# Recognizing a charged strand and a polar helix: an antibody against a DUF4160 protein

How does an antibody hold a surface that water already solvates well? The site on this DUF4160 domain-containing protein combines a strand, carrying adjacent acidic and basic side chains, with a helix rich in histidines and charged residues. Covering these groups strips away water, so the binder must offer suitable partners in return.

The target sequence: MISTFRDYELQDKNHCHAHIEVNPTGLLDVDIIEKNEHHQTELCDISFEKLDGKTRIKGKEAQHQWQMDLDDRDATELHHLISEANEEYEILMRDL

The starting antibody Fv: VH: QITLKESGPTLVKPTQTLTLTCTVSGFSLTDDGVHWIRQPPGKALEWLGVIWQSGEKEYNAAFMSRLTITKDNSKNQVVLTMNNMDPVDTATYYCARENSKIIALDYWGQGTLVTVSS VL: DIQMTQSPSSLSASVGDRVTITCKASQDIHVGLAWYQQKPGKAPKLLIYDASIRLTGVPDRFSGSGYGTDFTFTISSLQPEDIATYFCQQDLKSPYTFGQGTKLEIK

The predicted pose of the binder on its target:
Amino acid sequence: MISTFRDYELQDKNHCHAHIEVNPTGLLDVDIIEKNEHHQTELCDISFEKLDGKTRIKGKEAQHQWQMDLDDRDATELHHLISEANEEYEILMRDL
Amino acid sequence: QITLKESGPTLVKPTQTLTLTCTVSGFSLTDDGVHWIRQPPGKALEWLGVIWQSGEKEYNAAFMSRLTITKDNSKNQVVLTMNNMDPVDTATYYCARENSKIIALDYWGQGTLVTVSS
Amino acid sequence: DIQMTQSPSSLSASVGDRVTITCKASQDIHVGLAWYQQKPGKAPKLLIYDASIRLTGVPDRFSGSGYGTDFTFTISSLQPEDIATYFCQQDLKSPYTFGQGTKLEIK
């Protein structure tokens, strides 16, 4: 099991770019390059909200909340990667 | 335990307005979206619309002129209003939760049959 | 609007058979597709999301595959309780349309 990396163009005013790491140990790392922002959130705390023409990804931890907007195609891919990583994590934790 | 339940009239006369209430339990309307779908007897499912966590709405263009979806987060209620009902609108109406983590309709209400006739 | 076309409209199979249902989208939807089972008089039940991921609690005999426009739903060994109508739904772009359904019967 290894991390998966993706680069996405955000659907915001400035069209920033996010470098994404989906870590099989249950973490999502997001670097918004143009803003020098970094977010790390457990995969189980990631949620998706469909909006007309885009999808909002929300990361929510006790003291840290963030969001980014992707086009629907990129959001569908990210959702799939997270879902796969969650399945692998659950299998791993059961076997320990 | 997550549940959704549709309530409202089961018989409506042509031209009248249908109002259905979806009462949810086990999740917050601020966390997940709720869709309305209908199924005419013996036919395929028809997607009507959705109200998202934020309160933003999307409607199927075929129904948009006479369809309104609203919600009250504190009452755990989502309301469908459909104007100018016609016998072709006879169907079972469902509300369903879109789980914001899996992006699919994982819980559905049992449905309520609405018959439109004189 | 994205049209979803299922094949076949109906089929009969024996217990133990491998059953395959296809769903074709009129536009590229990546993996934005779910499969539902609906028994008579009941609401649909989610089985598969993201084209291939089984919902927790769904038996292993149910599977899905595909990417883009062509999707397949398979029951590896048909059981009597699998008699139902099966629907696909695309979830990429509003309106989130359903296929017309495939009615599955036991011989």

All structures and binding effects here are computed predictions, not experimental measurements. Numbering is sequential along each chain. Each variant is made from, and compared with, the best design so far, called the parent.

## 1. Heavy-chain 54 and light-chain 96

With S to L at heavy-chain position 54 and Y to F at light-chain position 96, predicted binding seems weaker than the parent's. In the parent, heavy-chain S54 in CDR-H2 hydrogen-bonds to target E49 through backbone and side chain, while light-chain Y96 in CDR-L3 rests against target K50.

Both mutations remove a hydroxyl, but the variant cannot be placed reliably on the target, and neither can be blamed alone. The parent stays.

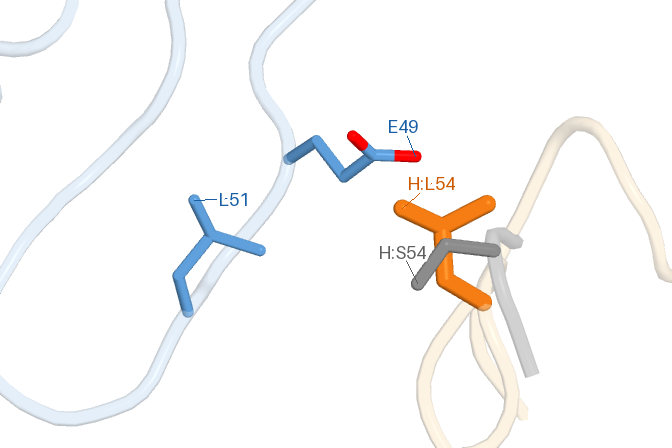
S to L at heavy-chain position 54 near target E49 and L51, with the old side chain gray, the new one orange and target residues blue. Only one of the repeated predictions is pictured each time, with dashes for its possible hydrogen bonds; the text goes by what most predictions agree on, which may be fewer bonds.

## 2. Heavy-chain 52

The variant with W to R at heavy-chain position 52 is a keeper, predicted to bind far better. In CDR-H2, the tryptophan lies against target K50 and hydrogen-bonds to its backbone. Arginine does the same and also reaches target E49, whose carboxylate plausibly favors a positive neighbor.

Elsewhere, heavy-chain E56 meets target L51, heavy-chain K101 leaves target S47, and light-chain D28 loses its salt bridge to target R73. This variant becomes the parent.

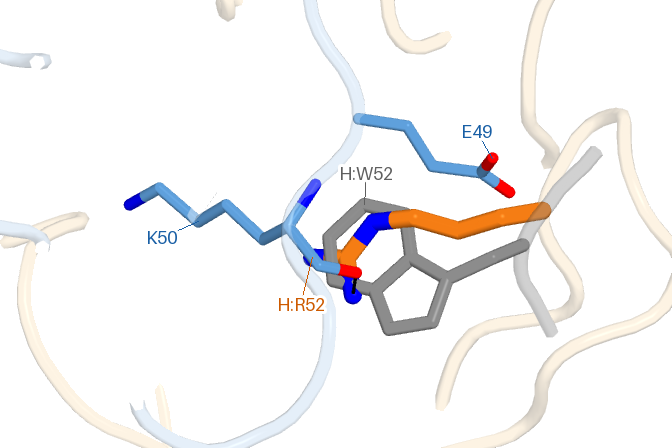
W to R at heavy-chain position 52, with target E49 and K50.

## 3. Light-chain 96

With Y to W installed at light-chain position 96, the antibody is expected to prove an equivalent binder. Either ring only grazes target K50, so extra aromatic surface apparently adds little. A hydrogen bond appears between light-chain H30 and target R73, but the parent is retained.

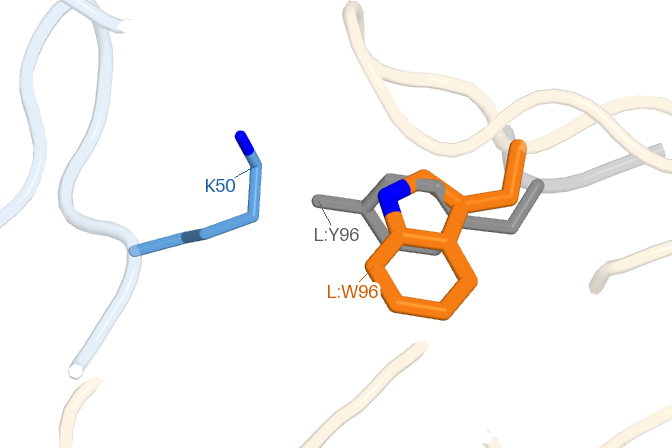
Y to W at light-chain position 96, with target K50.

## 4. Heavy-chain 53 and light-chain 96

Combining Q to R at heavy-chain position 53 with Y to F at light-chain position 96 is predicted to strongly disfavor complex formation. Heavy-chain Q53 in CDR-H2 hydrogen-bonds to the backbone of target F48 and lies against target E49, whereas light-chain Y96 hardly reaches target K50.

Disturbing the glutamine's bond is a possible cause, but the mutations are not separated and the variant yields no trustworthy structure. Both are discarded.

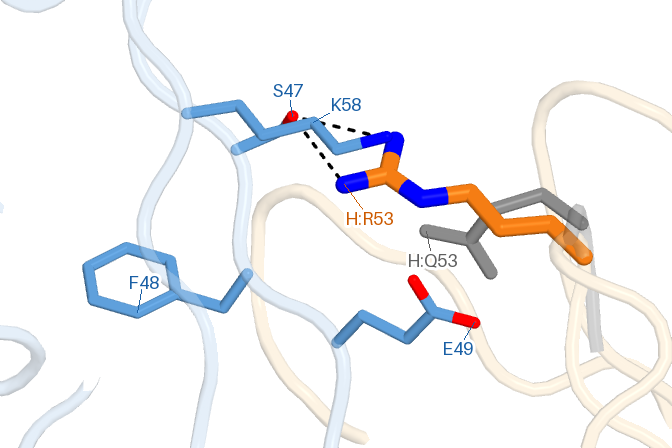
Q to R at heavy-chain position 53, with target S47, F48, E49 and K58.

## 5. Heavy-chain 54

The form with S to V at heavy-chain position 54 is modelled to grip the target less tightly. Valine keeps the backbone hydrogen bond to target E49 but replaces the hydroxyl's bond with simple contact. A carboxylate probably prefers a hydrogen-bond donor to methyl groups, and a new bond from the heavy-chain Q53 backbone to target E49 does not make up the difference. Serine stays.

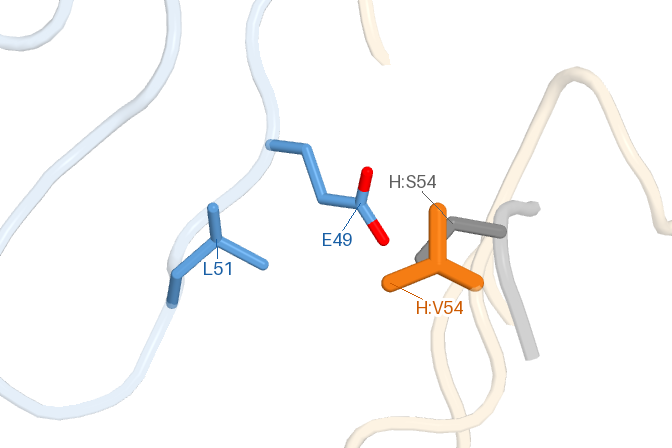
S to V at heavy-chain position 54, with target E49 and L51.

## 6. Light-chain 50 and 53

The variant with D to E at light-chain position 50 and I to P at light-chain position 53 seems, in the prediction, to bind less strongly. In CDR-L2, aspartate's hydrogen bond to target H79 gives way to plain contact by glutamate. Isoleucine covers target H80 and S83, while proline only skims target S83 and E87.

Either loss could matter, as could proline's constraint on the loop. Neither mutation is kept.

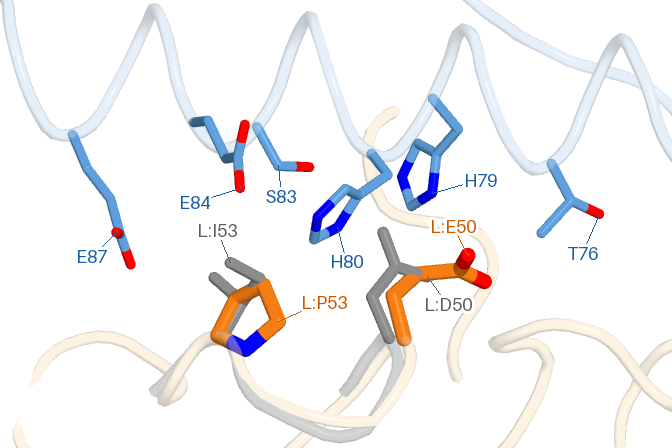
D to E at light-chain position 50 and I to P at light-chain position 53, with target H79, H80, S83 and E87.

## 7. Light-chain 56

T to N at light-chain position 56 brings no predicted gain or loss. Both side chains sit at the rim of the interface in CDR-L2, just brushing target E90, which may explain the indifference. Light-chain H30 gains a hydrogen bond to target R73, but the parent stays.

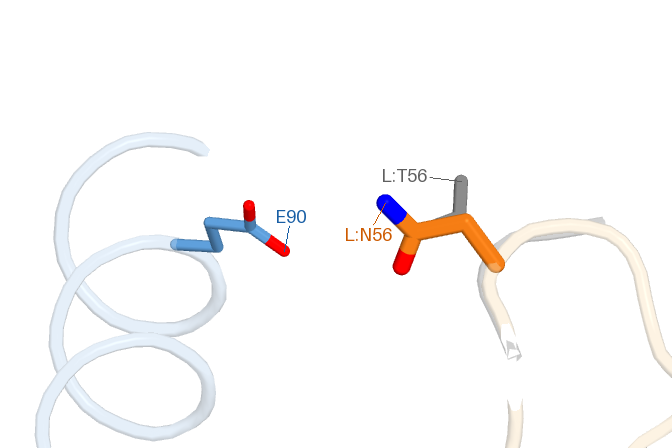
T to N at light-chain position 56, with target E90.

## 8. Light-chain 50

With D to G at light-chain position 50, the antibody is expected to bind about equally well. The side-chain hydrogen bond to target H79 disappears, and the glycine backbone bonds to target H80 instead. The carboxylate therefore appears replaceable, although glycine is not carried forward.

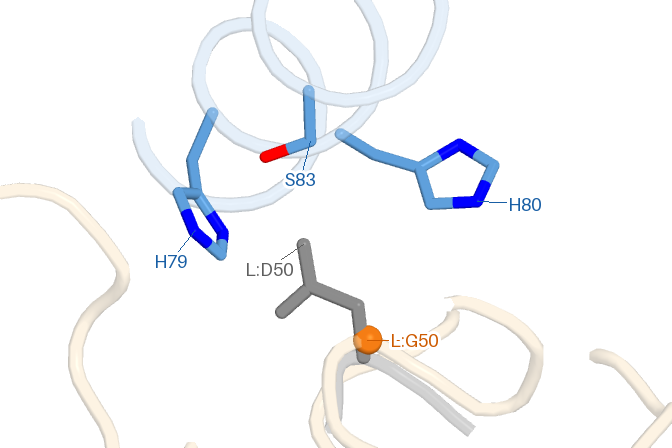
D to G at light-chain position 50, with target H79, H80 and S83.

## 9. Heavy-chain 100

S to Y at heavy-chain position 100 likely disfavors complex formation, by a large computed margin. This CDR-H3 serine pairs backbone to backbone with target F48. Tyrosine preserves that hydrogen bond and adds contact with target S47, so the contacts do not explain the loss. A bulky ring may be hard to accommodate where the backbones approach so closely. Serine is retained.

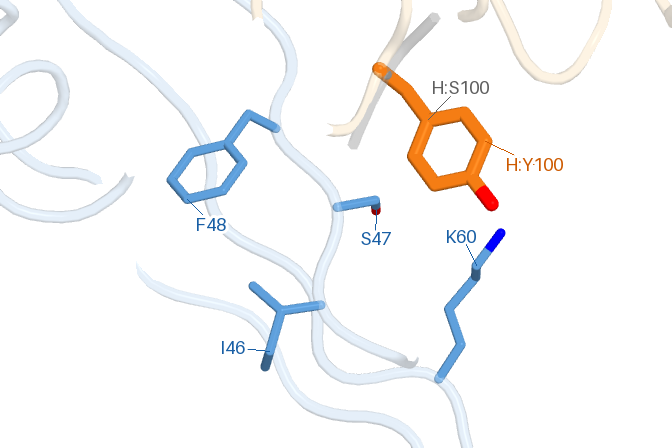
S to Y at heavy-chain position 100, with target I46, S47, F48 and K60.

## 10. Light-chain 56

The form with T to I at light-chain position 56 is predicted to grip about as tightly as the parent. Threonine's glancing contact with target E90 goes, and isoleucine finds no lasting partner. As with asparagine, the position seems too peripheral to matter, and the parent is unchanged.

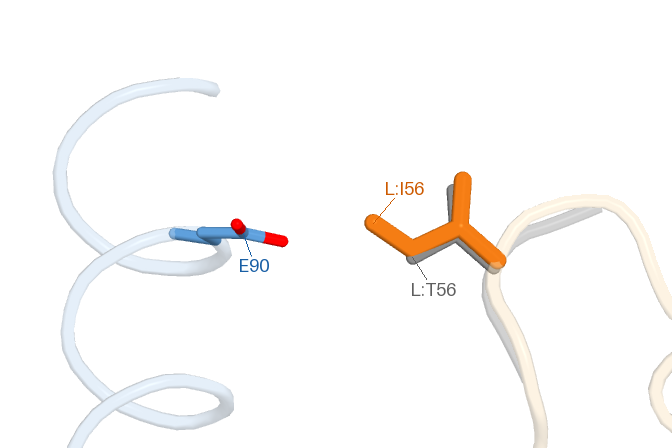
T to I at light-chain position 56, with target E90.

## 11. Heavy-chain 58 and light-chain 31

With E to Q at heavy-chain position 58 and V to T at light-chain position 31, predicted binding seems stronger. The CDR-H2 glutamate sits near another negative charge, target D52, while neutral glutamine lightly touches target K50 and D52. In CDR-L1, valine rests on target H80, and threonine makes only faint contact with target T76 and H80.

Light-chain D50 also shifts its hydrogen bond from target H79 to H80, while settling against the former. Relief of charge repulsion is an attractive explanation, but neither mutation is tested alone. Both enter the parent.

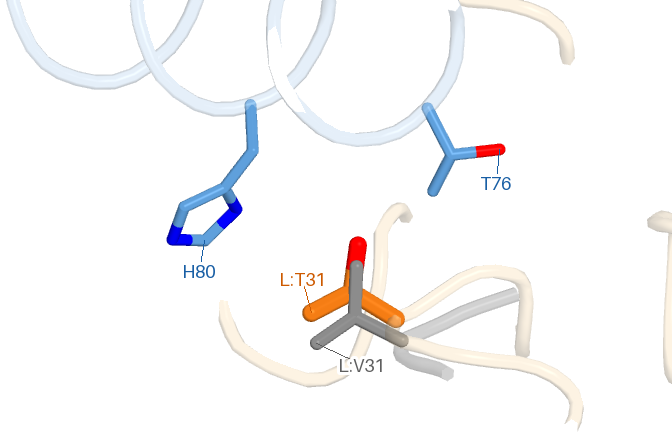
V to T at light-chain position 31, with target T76 and H80.

## 12. Light-chain 53

The variant with I to F at light-chain position 53 is one to keep, with better predicted binding. In this parent, isoleucine contacts target S83. Phenylalanine spreads along the helix over target H80, S83, E84 and E87, suggesting that a broad, flat ring suits even this polar surface.

The heavy-chain K101 backbone gains a hydrogen bond to target H79, which loses its contact with light-chain Y49. This is the new parent.

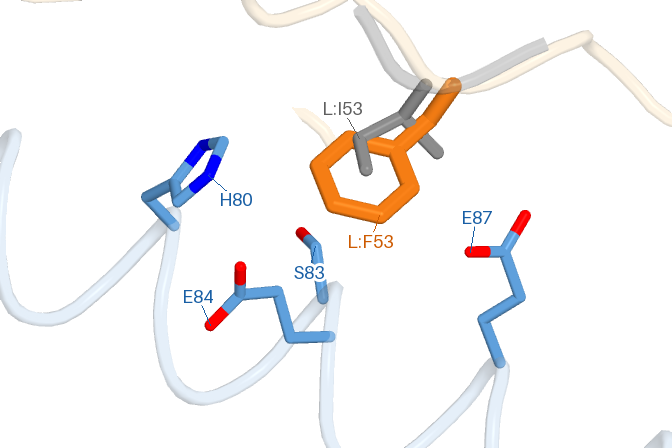
I to F at light-chain position 53, with target H80, S83, E84 and E87.

## 13. Heavy-chain 53 and 58

With Q to Y at heavy-chain position 53 and Q to W at heavy-chain position 58, the antibody is expected to prove a far inferior binder. Tyrosine lies against target E49 and K58 but lacks glutamine's hydrogen bond to the target F48 backbone. Tryptophan turns marginal contacts with target L51 and D52 into closer ones.

Light-chain D91 gains a salt bridge to target K50, while heavy-chain K101 loses its bond to target H79 and light-chain T31 slips off target H80. Added bulk may not repay the lost hydrogen bonds, though each mutation's share is unknown. The parent stays.

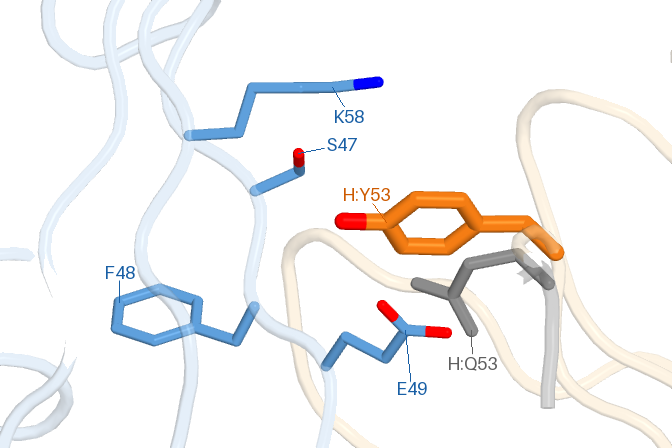
Q to Y at heavy-chain position 53, with target S47, F48, E49 and K58.

## 14. Heavy-chain 52

R to W at heavy-chain position 52 is predicted to disfavor complex formation. Both residues contact target E49 and K50 and hydrogen-bond to the latter's backbone, so arginine's advantage may lie in its charge.

Heavy-chain I103 loses contact with target K50, which gains a salt bridge to light-chain D91. Heavy-chain K101 also meets target S47, and light-chain L92 meets target T76. Added contacts evidently do not guarantee a better prediction, and arginine is kept.

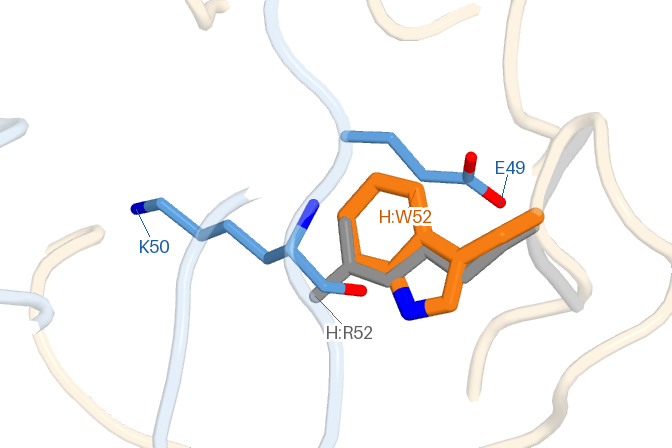
R to W at heavy-chain position 52, with target E49 and K50.

## 15. Light-chain 30 and 50

The form with H to S at light-chain position 30 and D to S at light-chain position 50 is modelled to grip more tightly. In CDR-L1, histidine leans on target R73, whereas serine only grazes target R73 and T76. Light-chain Y67, in the framework, now hydrogen-bonds to that arginine.

Light-chain S50 gives up aspartate's close contact with target H79 and H80, but bonds to the latter through its backbone as well as its side chain. Smaller residues may let these polar groups align better. The pair shares the credit and is carried forward.

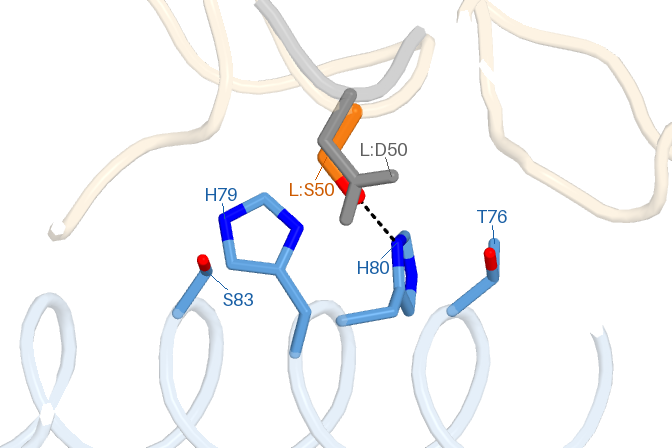
D to S at light-chain position 50, with target T76, H79, H80 and S83.

## 16. Heavy-chain 100 and light-chain 92

With S to I at heavy-chain position 100 and L to R at light-chain position 92, predicted binding seems far weaker. In the parent, heavy-chain S100 pairs with the target F48 backbone, and light-chain L92 in CDR-L3 rests on target T76.

No dependable structure emerges for the variant. Crowding at the strand and repulsion from target R73 are both possible, but remain conjecture. Neither mutation is kept.

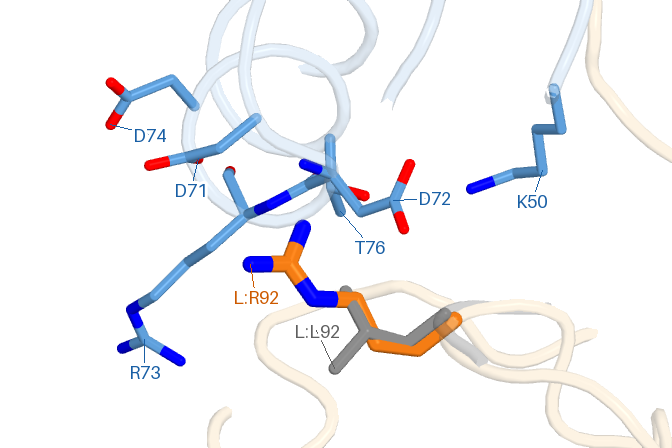
L to R at light-chain position 92, laid onto the parent's pose, with target K50, D72, R73 and T76.

## What this target wants

The best design overall is variant 15, predicted to bind far better than the start. It carries heavy-chain R52 and Q58 and light-chain S30, T31, S50 and F53.

Its sequence: VH: QITLKESGPTLVKPTQTLTLTCTVSGFSLTDDGVHWIRQPPGKALEWLGVIRQSGEKQYNAAFMSRLTITKDNSKNQVVLTMNNMDPVDTATYYCARENSKIIALDYWGQGTLVTVSS VL: DIQMTQSPSSLSASVGDRVTITCKASQDISTGLAWYQQKPGKAPKLLIYSASFRLTGVPDRFSGSGYGTDFTFTISSLQPEDIATYFCQQDLKSPYTFGQGTKLEIK

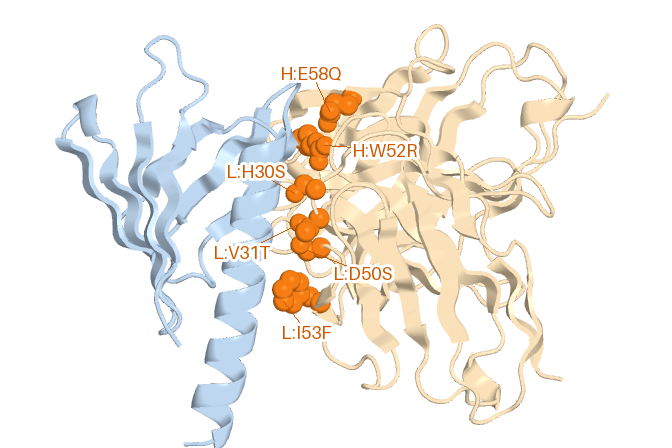
The whole final complex, with the target pale blue, the binder pale orange and side chains that differ from the start as orange spheres.

Along the target strand from F48 to K50, the predictions favor hydrogen bonding and complementary charge: arginine at heavy-chain 52, glutamine at heavy-chain 53, and small serines at heavy-chain 54 and 100. Heavy-chain K101 and I102 hold target H79 through their backbones, and heavy-chain I103 spans strand and helix, although none of these three is varied.

Along the target helix, they favor an aromatic ring at light-chain 53. On the evidence of paired mutations, they also favor small polar residues at light-chain 30, 31 and 50, and a neutral amide at heavy-chain 58 near target D52. Light-chain 56 and 96 offer no gain from the substitutions tried.

The predictions argue against hydrophobic replacements at heavy-chain 54 and bulk at heavy-chain 100. Less certainly, because these come in pairs, they argue against large residues at heavy-chain 53 and 58, glutamate at light-chain 50, proline at light-chain 53 and arginine at light-chain 92.